# Shaping an antibody Fv against an Acinetobacter surface protein

Our target is a BspA family leucine-rich repeat surface protein from Acinetobacter baumannii.

Target sequence: NKPINDWDIRNVLSFRGFMQGATSFNQDLSTWPAKFNVNSDIADVSAAPNWSTENYDQYLNALWLDVGTTRQNEWATGTSPRTIYALAKRSAASQAAVSGLIGAGWTIVDGGLV

Starting Fv, numbered sequentially along each chain: VH: QVQLQQSGAELVKPGASVKLSCKASGYDISLFNMYWVKQRPGQGLEWIGEIKPYIDKTNFNEKFKSKATLTVDKSSSTAYMQLSSLTSEDSAVYYCTRQLRKDYWGQGTLVTVSA VL: DIQMTQSPASLSVSVGETVTITCRASENVGKLLAWYQQKQGKSPQLLVYAASKLEDGVPSRFSGSGSGTQYSLKINSLQSEDFGSYYCQHSSKDSMTFGGGTKLEIK

Structure prediction before any mutation:
């Protein structure tokens, strides 16, 4: 569980398998959505099996901020699947973000609401 | 189903202000950006500006920055555009639109500025 | 400001013909380009977004292409319901600009 929130990920095009075996990972990645390449496959970024509800909520909120407002039109040009795969549960704190992402055509598979 | 229902036609005098409404149903107005478009009779489409309710920001075409004011009332699920200091050049149909994933357009509001 | 030059301004054609409408942007818009159809007295309707992606429910005789500064809308085998006005629109850099429009009329 090493700090990675400051990493420069703008050139990463796939995060497939990124969290494989990451049972200790529980970091705040809310700085990452604004850095994603819109052509990147990001489904597995959220796949850490023991990610806390709080960190997952914050990630979802940051993702909707980027997808729904700041880079809305850019995300429409991308070709990668718009999918979130997570094992974590989310809370009411991210319910608006989840509604927005689904309304924008994203598929979310996660642990559901706590 | 998502719907944008705009207010009825307005007949107004030069120099006055008018406030147009766009009521959203079928989705949470606070989550999605809303855009406003002008179309004068027999002419093309012209972007006025946008409001981003999720972050409380607005962004305007420079030509309309002193002309238009955009707001959203989340409790009534209604977006508003106020046009100030009206002239005959402001006579047009005005549309509201939500343009994310699927586009939804209001039916338009005709504003006629006449002495 | 990114300027959009749309051509032709009008076009008189027969049912069954194929037409192409073009849009040139004054700078690269990164495929942040859409095409709209507007019939007399109606709101615009989206045909194509992200330069080449067809909106749900739009007939496959419509197609968009292009990148950078050059974009096109192609309509194969025109139908009677396709007559009306067409507009391109960019949405790059927190701004939007429509092209001047193309009026498609029955010959």
């Amino acid at each position: 569980n090493k700090p990675i929130n400051d990493w420069d990920i703008r050139n990463v095009l796939s995060f497939r398998g990124f969290m494989q075996g990451a049972t200790s990972f529980n970091q705040d990645l809310s700085t990452w959505p604004a850095k994603f390449n819109v052509n990147s496959d990001i489904a597995d970024v959220s796949a850490a099996p023991n990610w806390s509800t709080e960190n997952y909520d914050q990630y979802l909120n940051a993702l909707w901020l980027d997808v729904g407002t700041t880079r809305q039109n850019e995300w429409a040009t991308g070709t990668s699947p718009r999918t979130i795969y997570a094992l974590a549960k989310r809370s009411a704190a991210s319910q608006a973000a989840v509604s927005g992402l689904i309304g924008a055509g994203w598929t979310i598979v996660d642990g559901g609401l706590v | 189903q998502v719907q944008l229902q705009q207010s009825g036609a307005e007949l107004v005098k030069p120099g006055a202000s008018v406030k147009l409404s766009c009521k959203a149903s079928g989705y949470d107005i606070s989550l999605f950006n809303m855009y406003w478009v002008k179309q004068r009779p027999g002419q093309g489409l012209e972007w006025i500006g946008e409001i981003k309710p999720y972050i409380d920001k607005t962004n305007f075409n420079e030509k309309f920055k002193s002309k238009a004011t955009l707001t959203v009332d989340k409790s009534s699920s209604t977006a508003y555009m106020q046009l100030s200091s009206l002239t005959s050049e402001d006579s047009a149909v005005y549309y509201c639109t939500r343009q994310l994933r699927k586009d939804y357009w209001g039916q338009g509001t005709l504003v006629t500025v006449s002495a | 400001d990114i300027q959009m030059t749309q051509s032709p301004a009008s076009l008189s054609v027969s049912v069954g013909e194929t037409v192409t409408i073009t849009c040139r942007a004054s700078e690269n818009v990164g495929k942040l380009l859409a095409w709209y159809q507007q019939k007399q007295g109606k709101s615009p309707q989206l045909l194509v977004y992200a330069a080449s992606k067809l909106e749900d429910g739009v007939p496959s005789r419509f197609s968009g292409s292009g990148s950078g500064t050059q974009y096109s809308l192609k309509i194969n085998s025109l139908q009677s319901e396709d007559f009306g006005s067409y507009y391109c629109q960019h949405s790059s850099k927190d701004s939007m600009t429509f092209g001047g429009g193309t009026k498609l009329e029955i010959k």

Every structure and binding effect we discuss is inferred by computation rather than observed.

## 1. Light L32K

We begin in CDR-L1 with light L32K, replacing a leucine that lies against target N73, E74 and T77. The change is predicted to improve binding. The lysine forms a salt bridge with target E74, which probably outweighs the loss of a hydrogen bond between light S91 and target N73. This variant becomes the template, the design we build on.

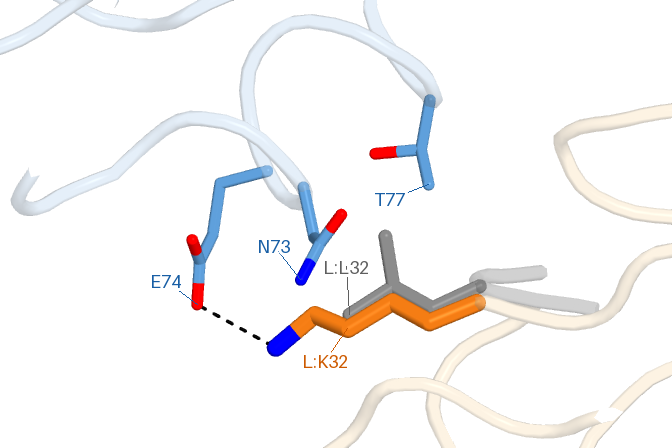
Light L32K beside target N73, E74 and T77, with the old side chain gray, the new one orange and target residues blue. Here and below, any dashes link polar atoms that lie close in one sampled model; the text follows the consensus of the predictions, so the two can differ.

## 2. Light Y49W

Now take light Y49W, which enlarges a framework tyrosine that only grazes target A76. It is expected to reduce affinity sharply, and no reliable binding pose emerges. Perhaps the indole is hard to accommodate in this template, which we leave unchanged.

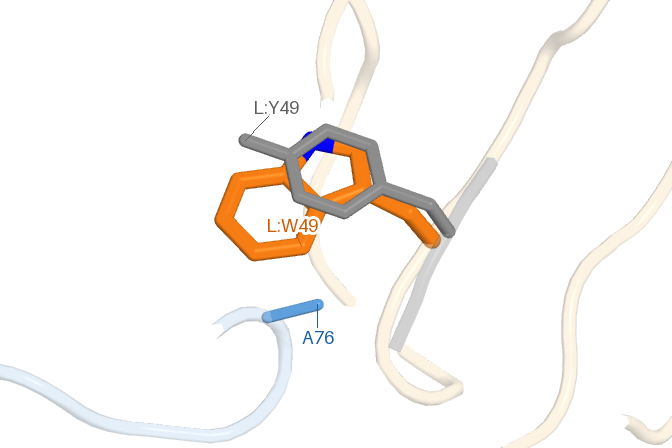
Light Y49W, overlaid on the template's pose, near target A76.

## 3. Heavy D103R

Heavy D103R reverses a charge in CDR-H3, where the aspartate has no lasting contact with the target. The prediction is strongly deleterious. The complex has no well-defined arrangement, so contacts cannot tell us why, and the template stands.

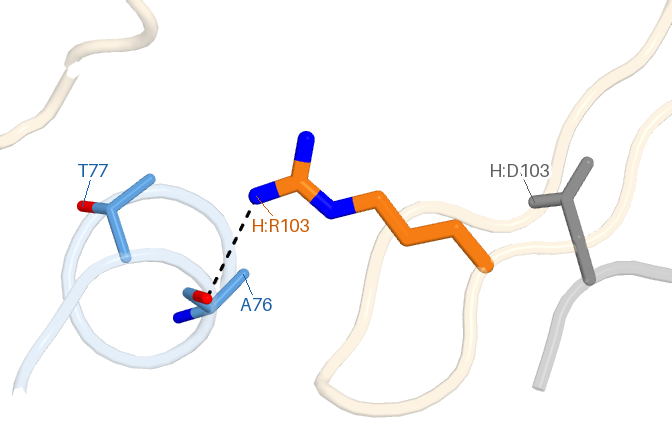
Heavy D103R with target A76 and T77.

## 4. Light K31Y

What about light K31Y, exchanging a lysine that brushes target T77 for an aromatic ring? This is predicted to impair binding severely, leaving the Fv's placement uncertain. So marginal a contact does not explain the loss. We keep the lysine.

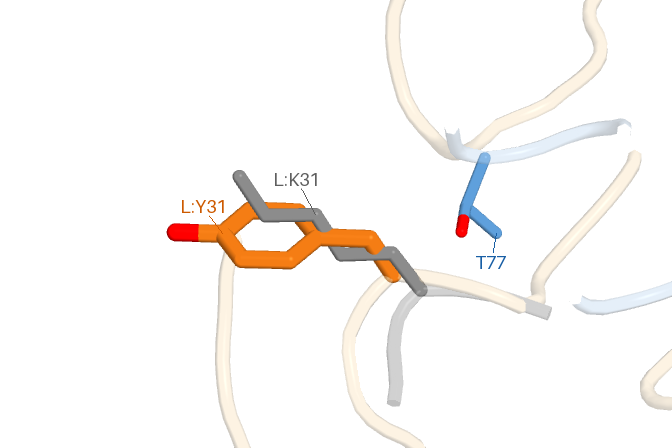
Light K31Y, overlaid on the template's pose, near target T77.

## 5. Heavy L31G

Heavy L31 rests on target A96 and S99, and its backbone hydrogen-bonds to target W64. Removing its side chain with L31G is expected to reduce affinity greatly. No dependable pose remains. Glycine plausibly both sacrifices packing and loosens CDR-H1, and the leucine stays.

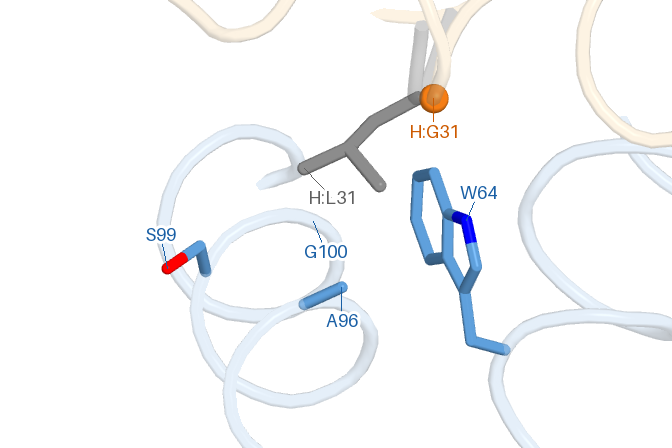
Heavy L31G, overlaid on the template's pose, with target W64, A96, S99 and G100.

## 6. Heavy F32L, Y54W and L100G

Here heavy F32L, Y54W and L100G alter three neighbors of target W64. The phenylalanine also touches target G100 and G103, the tyrosine target L65 and T69, and the leucine target Q72 and A104. The combination is predicted to be highly deleterious and is dropped. It docks unconvincingly, possibly because packing around the target tryptophan is disrupted, but we cannot single out one change.

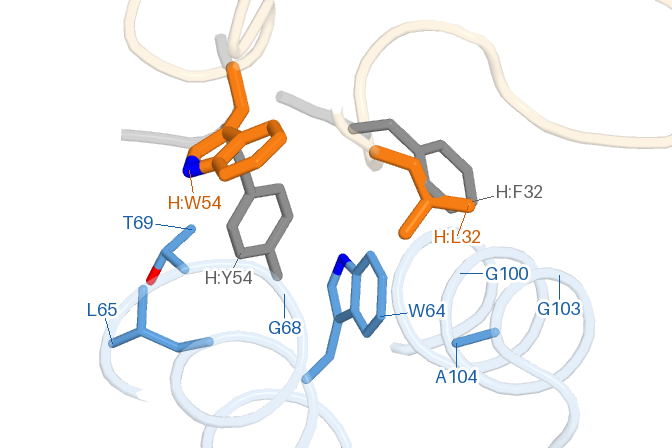
Heavy Y54W and F32L with target W64, L65, G68, T69, G100, G103 and A104.

## 7. Heavy L100Y and D103R, light Y49W

Next, heavy L100Y joins two changes we have met, heavy D103R and light Y49W. The leucine contacts target W64, Q72 and A104, the aspartate has no steady partner, and the light-chain tyrosine skims target A76. Together they are expected to enhance affinity, and all three enter the template.

Heavy Y100 hydrogen-bonds to the backbone of target G68 while packing against G68, Q72 and A104. Light W49 meets target T77, and heavy R103 just reaches target A76 and T77. Heavy N33 and Y35 gain hydrogen bonds to the target's T69 backbone and N73, respectively, though some packing elsewhere is lost.

Notice that two of these changes are predicted to be very harmful alone. The new tyrosine may reseat the interface so that they fit, but it is never tested by itself.

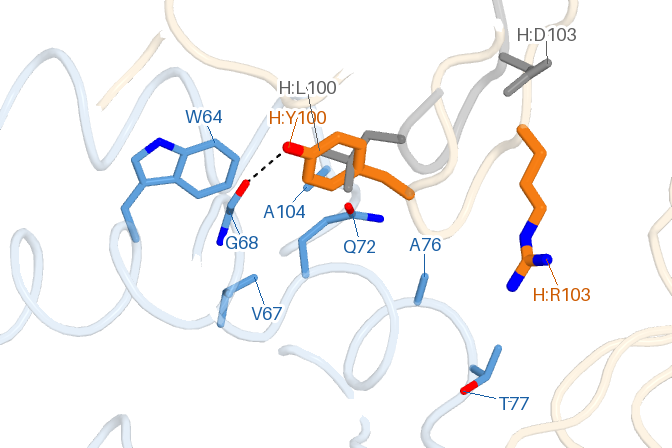
Heavy L100Y and D103R with target W64, V67, G68, Q72, A76, T77 and A104.

## 8. Heavy F32D and Y54G, light S95Y

This variant combines heavy F32D and Y54G with light S95Y. The phenylalanine covers target W64, G100, G103 and A104, the tyrosine meets target W64 and L65, and the serine grazes target N73. Predicted binding is badly impaired, with no settled pose, so we retain the template. Putting a charge against a nonpolar patch while removing two rings is a likely cause.

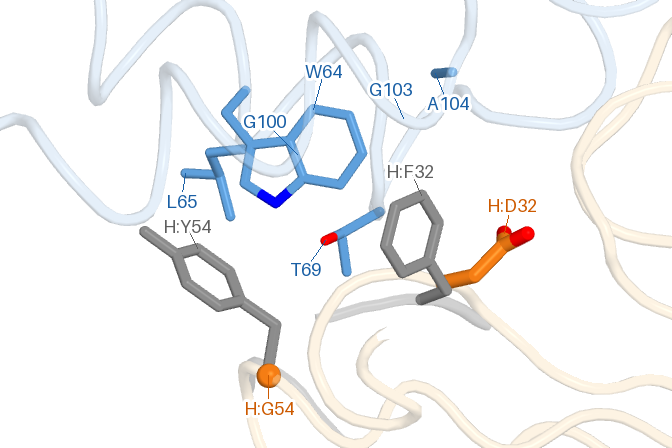
Heavy F32D and Y54G, overlaid on the template's pose, with target W64, L65, T69, G100, G103 and A104.

## 9. Heavy Y54R

Heavy Y54R changes only the CDR-H2 tyrosine lying on target W64 and L65. It is expected to reduce affinity steeply and gives no trustworthy pose. A charged guanidinium probably suits these hydrophobic partners poorly, and we set it aside.

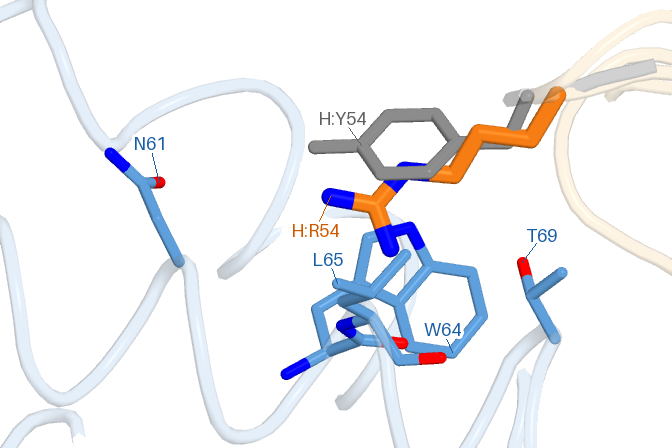
Heavy Y54R with target N61, W64, L65 and T69.

## 10. Heavy Y54W and R98A, light D94N

Now heavy Y54W comes with heavy R98A and light D94N. The tyrosine touches target W64 and L65, the arginine hydrogen-bonds to the backbone of target G103, and the aspartate makes no stable contact. The set is predicted to be strongly deleterious and is discarded. Without a clear pose, we can only suspect the lost hydrogen bond or the larger ring.

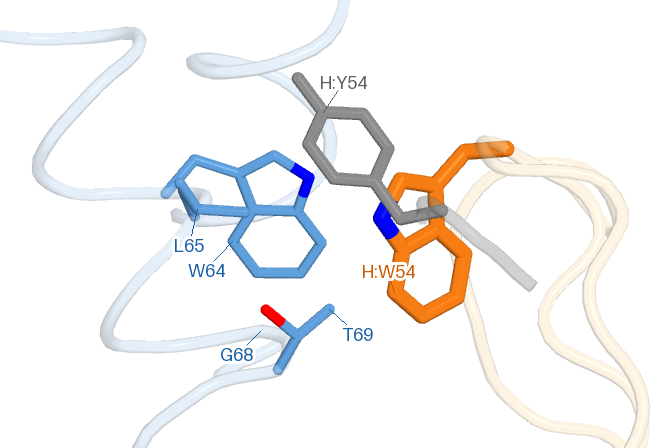
Heavy Y54W with target W64, L65, G68 and T69.

## 11. Heavy L31M and Y35W, light K32R

Consider heavy L31M and Y35W with light K32R. The leucine contacts target A96 and S99, the tyrosine hydrogen-bonds to target Q72 and N73, and the lysine pairs with target E74. The result is predicted to be neutral, so the template holds.

Heavy M31 lies against target W64 and A96, heavy W35 against target N73, and light R32 against target E74 and T77. The tyrosine's hydrogen bonds and the salt bridge disappear, and new packing may compensate.

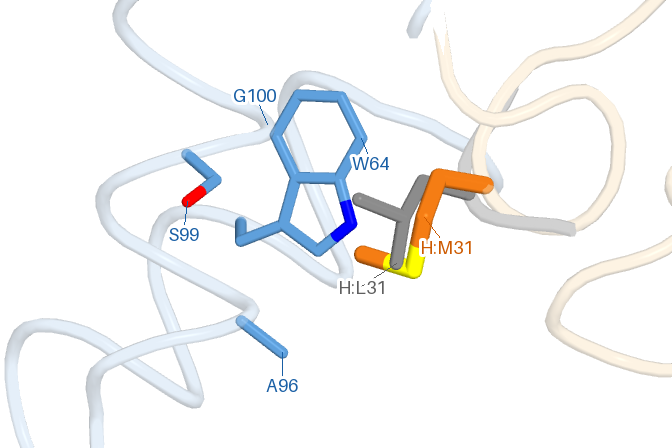
Heavy L31M with target W64, A96, S99 and G100.

## 12. Light S91T

Light S91T adds a methyl group to a CDR-L3 serine that sits against target N73. Expected affinity is essentially unchanged. The threonine makes only glancing contact with that asparagine, suggesting that this packing contributes little. We stay with serine.

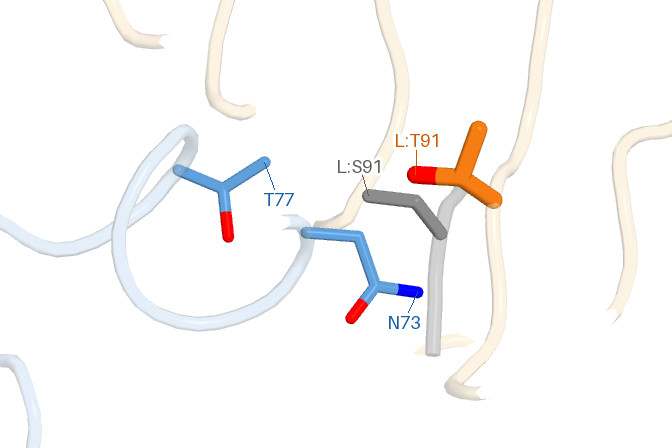
Light S91T with target N73 and T77.

## 13. Heavy L31F, F32N and Y35F

Back in CDR-H1, we have heavy L31F, F32N and Y35F. The leucine touches target A96 and S99, the phenylalanine covers the patch around target W64, and the tyrosine bonds to target Q72 and N73. These changes are predicted to impair binding greatly and go no further. The pose is unresolved, and losing either the ring at heavy 32 or the hydroxyl at heavy 35 could contribute.

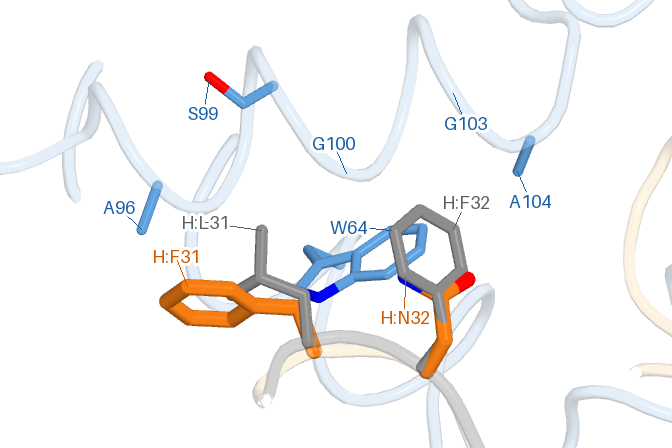
Heavy L31F and F32N, overlaid on the template's pose, with target W64, A96, S99, G100, G103 and A104.

## 14. Heavy Y54L

Heavy Y54L replaces the ring on target W64 and L65 with a smaller, aliphatic side chain. This is predicted to be beneficial and becomes the template. The leucine nestles against target L65 and T69, while heavy Y100 gains packing with target W64, and heavy Y35 with target N73. A compact hydrophobic group may let its neighbors settle closer to the helix.

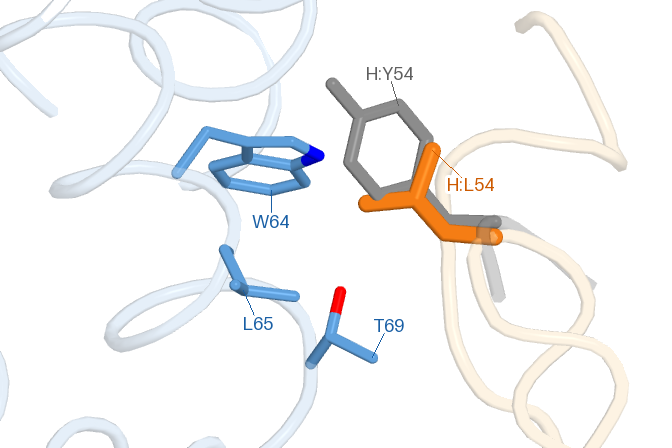
Heavy Y54L with target W64, L65 and T69.

## 15. Heavy N33D

Heavy N33D turns an amide that hydrogen-bonds to the backbone of target T69 into a carboxylate. It is expected to reduce affinity substantially, so asparagine stays. The aspartate still bonds to target T69, and heavy K52 picks up that residue's backbone, but heavy L31 loses its hydrogen bond to target W64. These mixed shifts hardly explain so large a drop, and the cost of burying a charge may matter more.

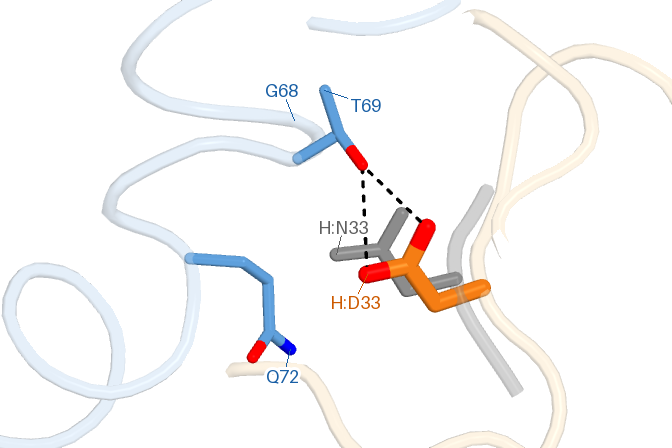
Heavy N33D with target G68, T69 and Q72.

## 16. Heavy Y35Q and L54T, light S92W

Here heavy Y35Q and L54T accompany light S92W. The tyrosine bonds to target Q72 and N73, the leucine rests on target L65 and T69, and the serine's backbone bonds to target N73. The variant is predicted to be severely deleterious and is not kept. No credible pose appears. Lost heavy-chain packing or crowding by the tryptophan might be responsible.

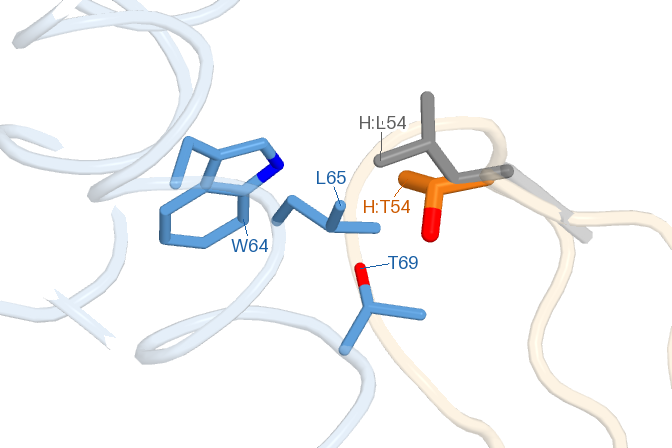
Heavy L54T, overlaid on the template's pose, with target W64, L65 and T69.

## What this target wants

Our best design is variant 14, carrying heavy Y54L, L100Y and D103R with light L32K and Y49W. It is predicted to bind far better than the starting Fv.

Its sequence: VH: QVQLQQSGAELVKPGASVKLSCKASGYDISLFNMYWVKQRPGQGLEWIGEIKPLIDKTNFNEKFKSKATLTVDKSSSTAYMQLSSLTSEDSAVYYCTRQYRKRYWGQGTLVTVSA VL: DIQMTQSPASLSVSVGETVTITCRASENVGKKLAWYQQKQGKSPQLLVWAASKLEDGVPSRFSGSGSGTQYSLKINSLQSEDFGSYYCQHSSKDSMTFGGGTKLEIK

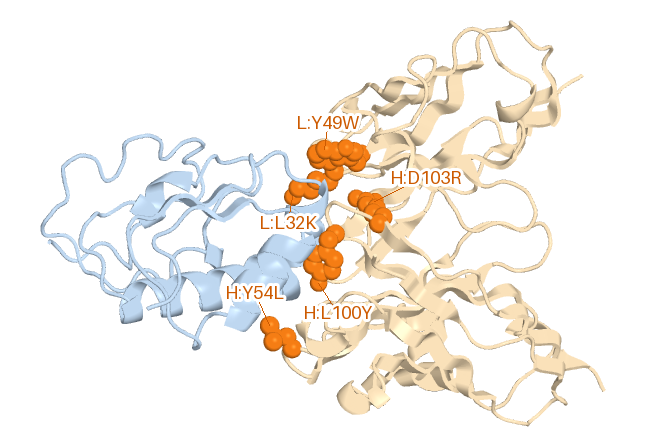
The final complex, with the target pale blue, the binder pale orange and changed side chains as orange spheres.

The predictions favor hydrophobic cover around target W64 and L65: leucine or perhaps methionine at heavy 31, phenylalanine at heavy 32 and a compact leucine at heavy 54. They also favor polar partners along the same helical stretch: heavy Y100 for the backbone of target G68, neutral heavy N33 for that of target T69, heavy Y35 for target Q72 and N73, and light K32 for target E74. Heavy R98 adds a bond to the backbone of target G103. Our evidence for heavy 32, 35, 98 and 100 comes only from contacts and combined changes.

They disfavor glycine at heavy 31, aspartate at heavy 33, arginine at heavy 54 and tyrosine at light 31. And context matters: heavy R103 and light W49 are each disfavored alone, yet favored as a set with heavy Y100.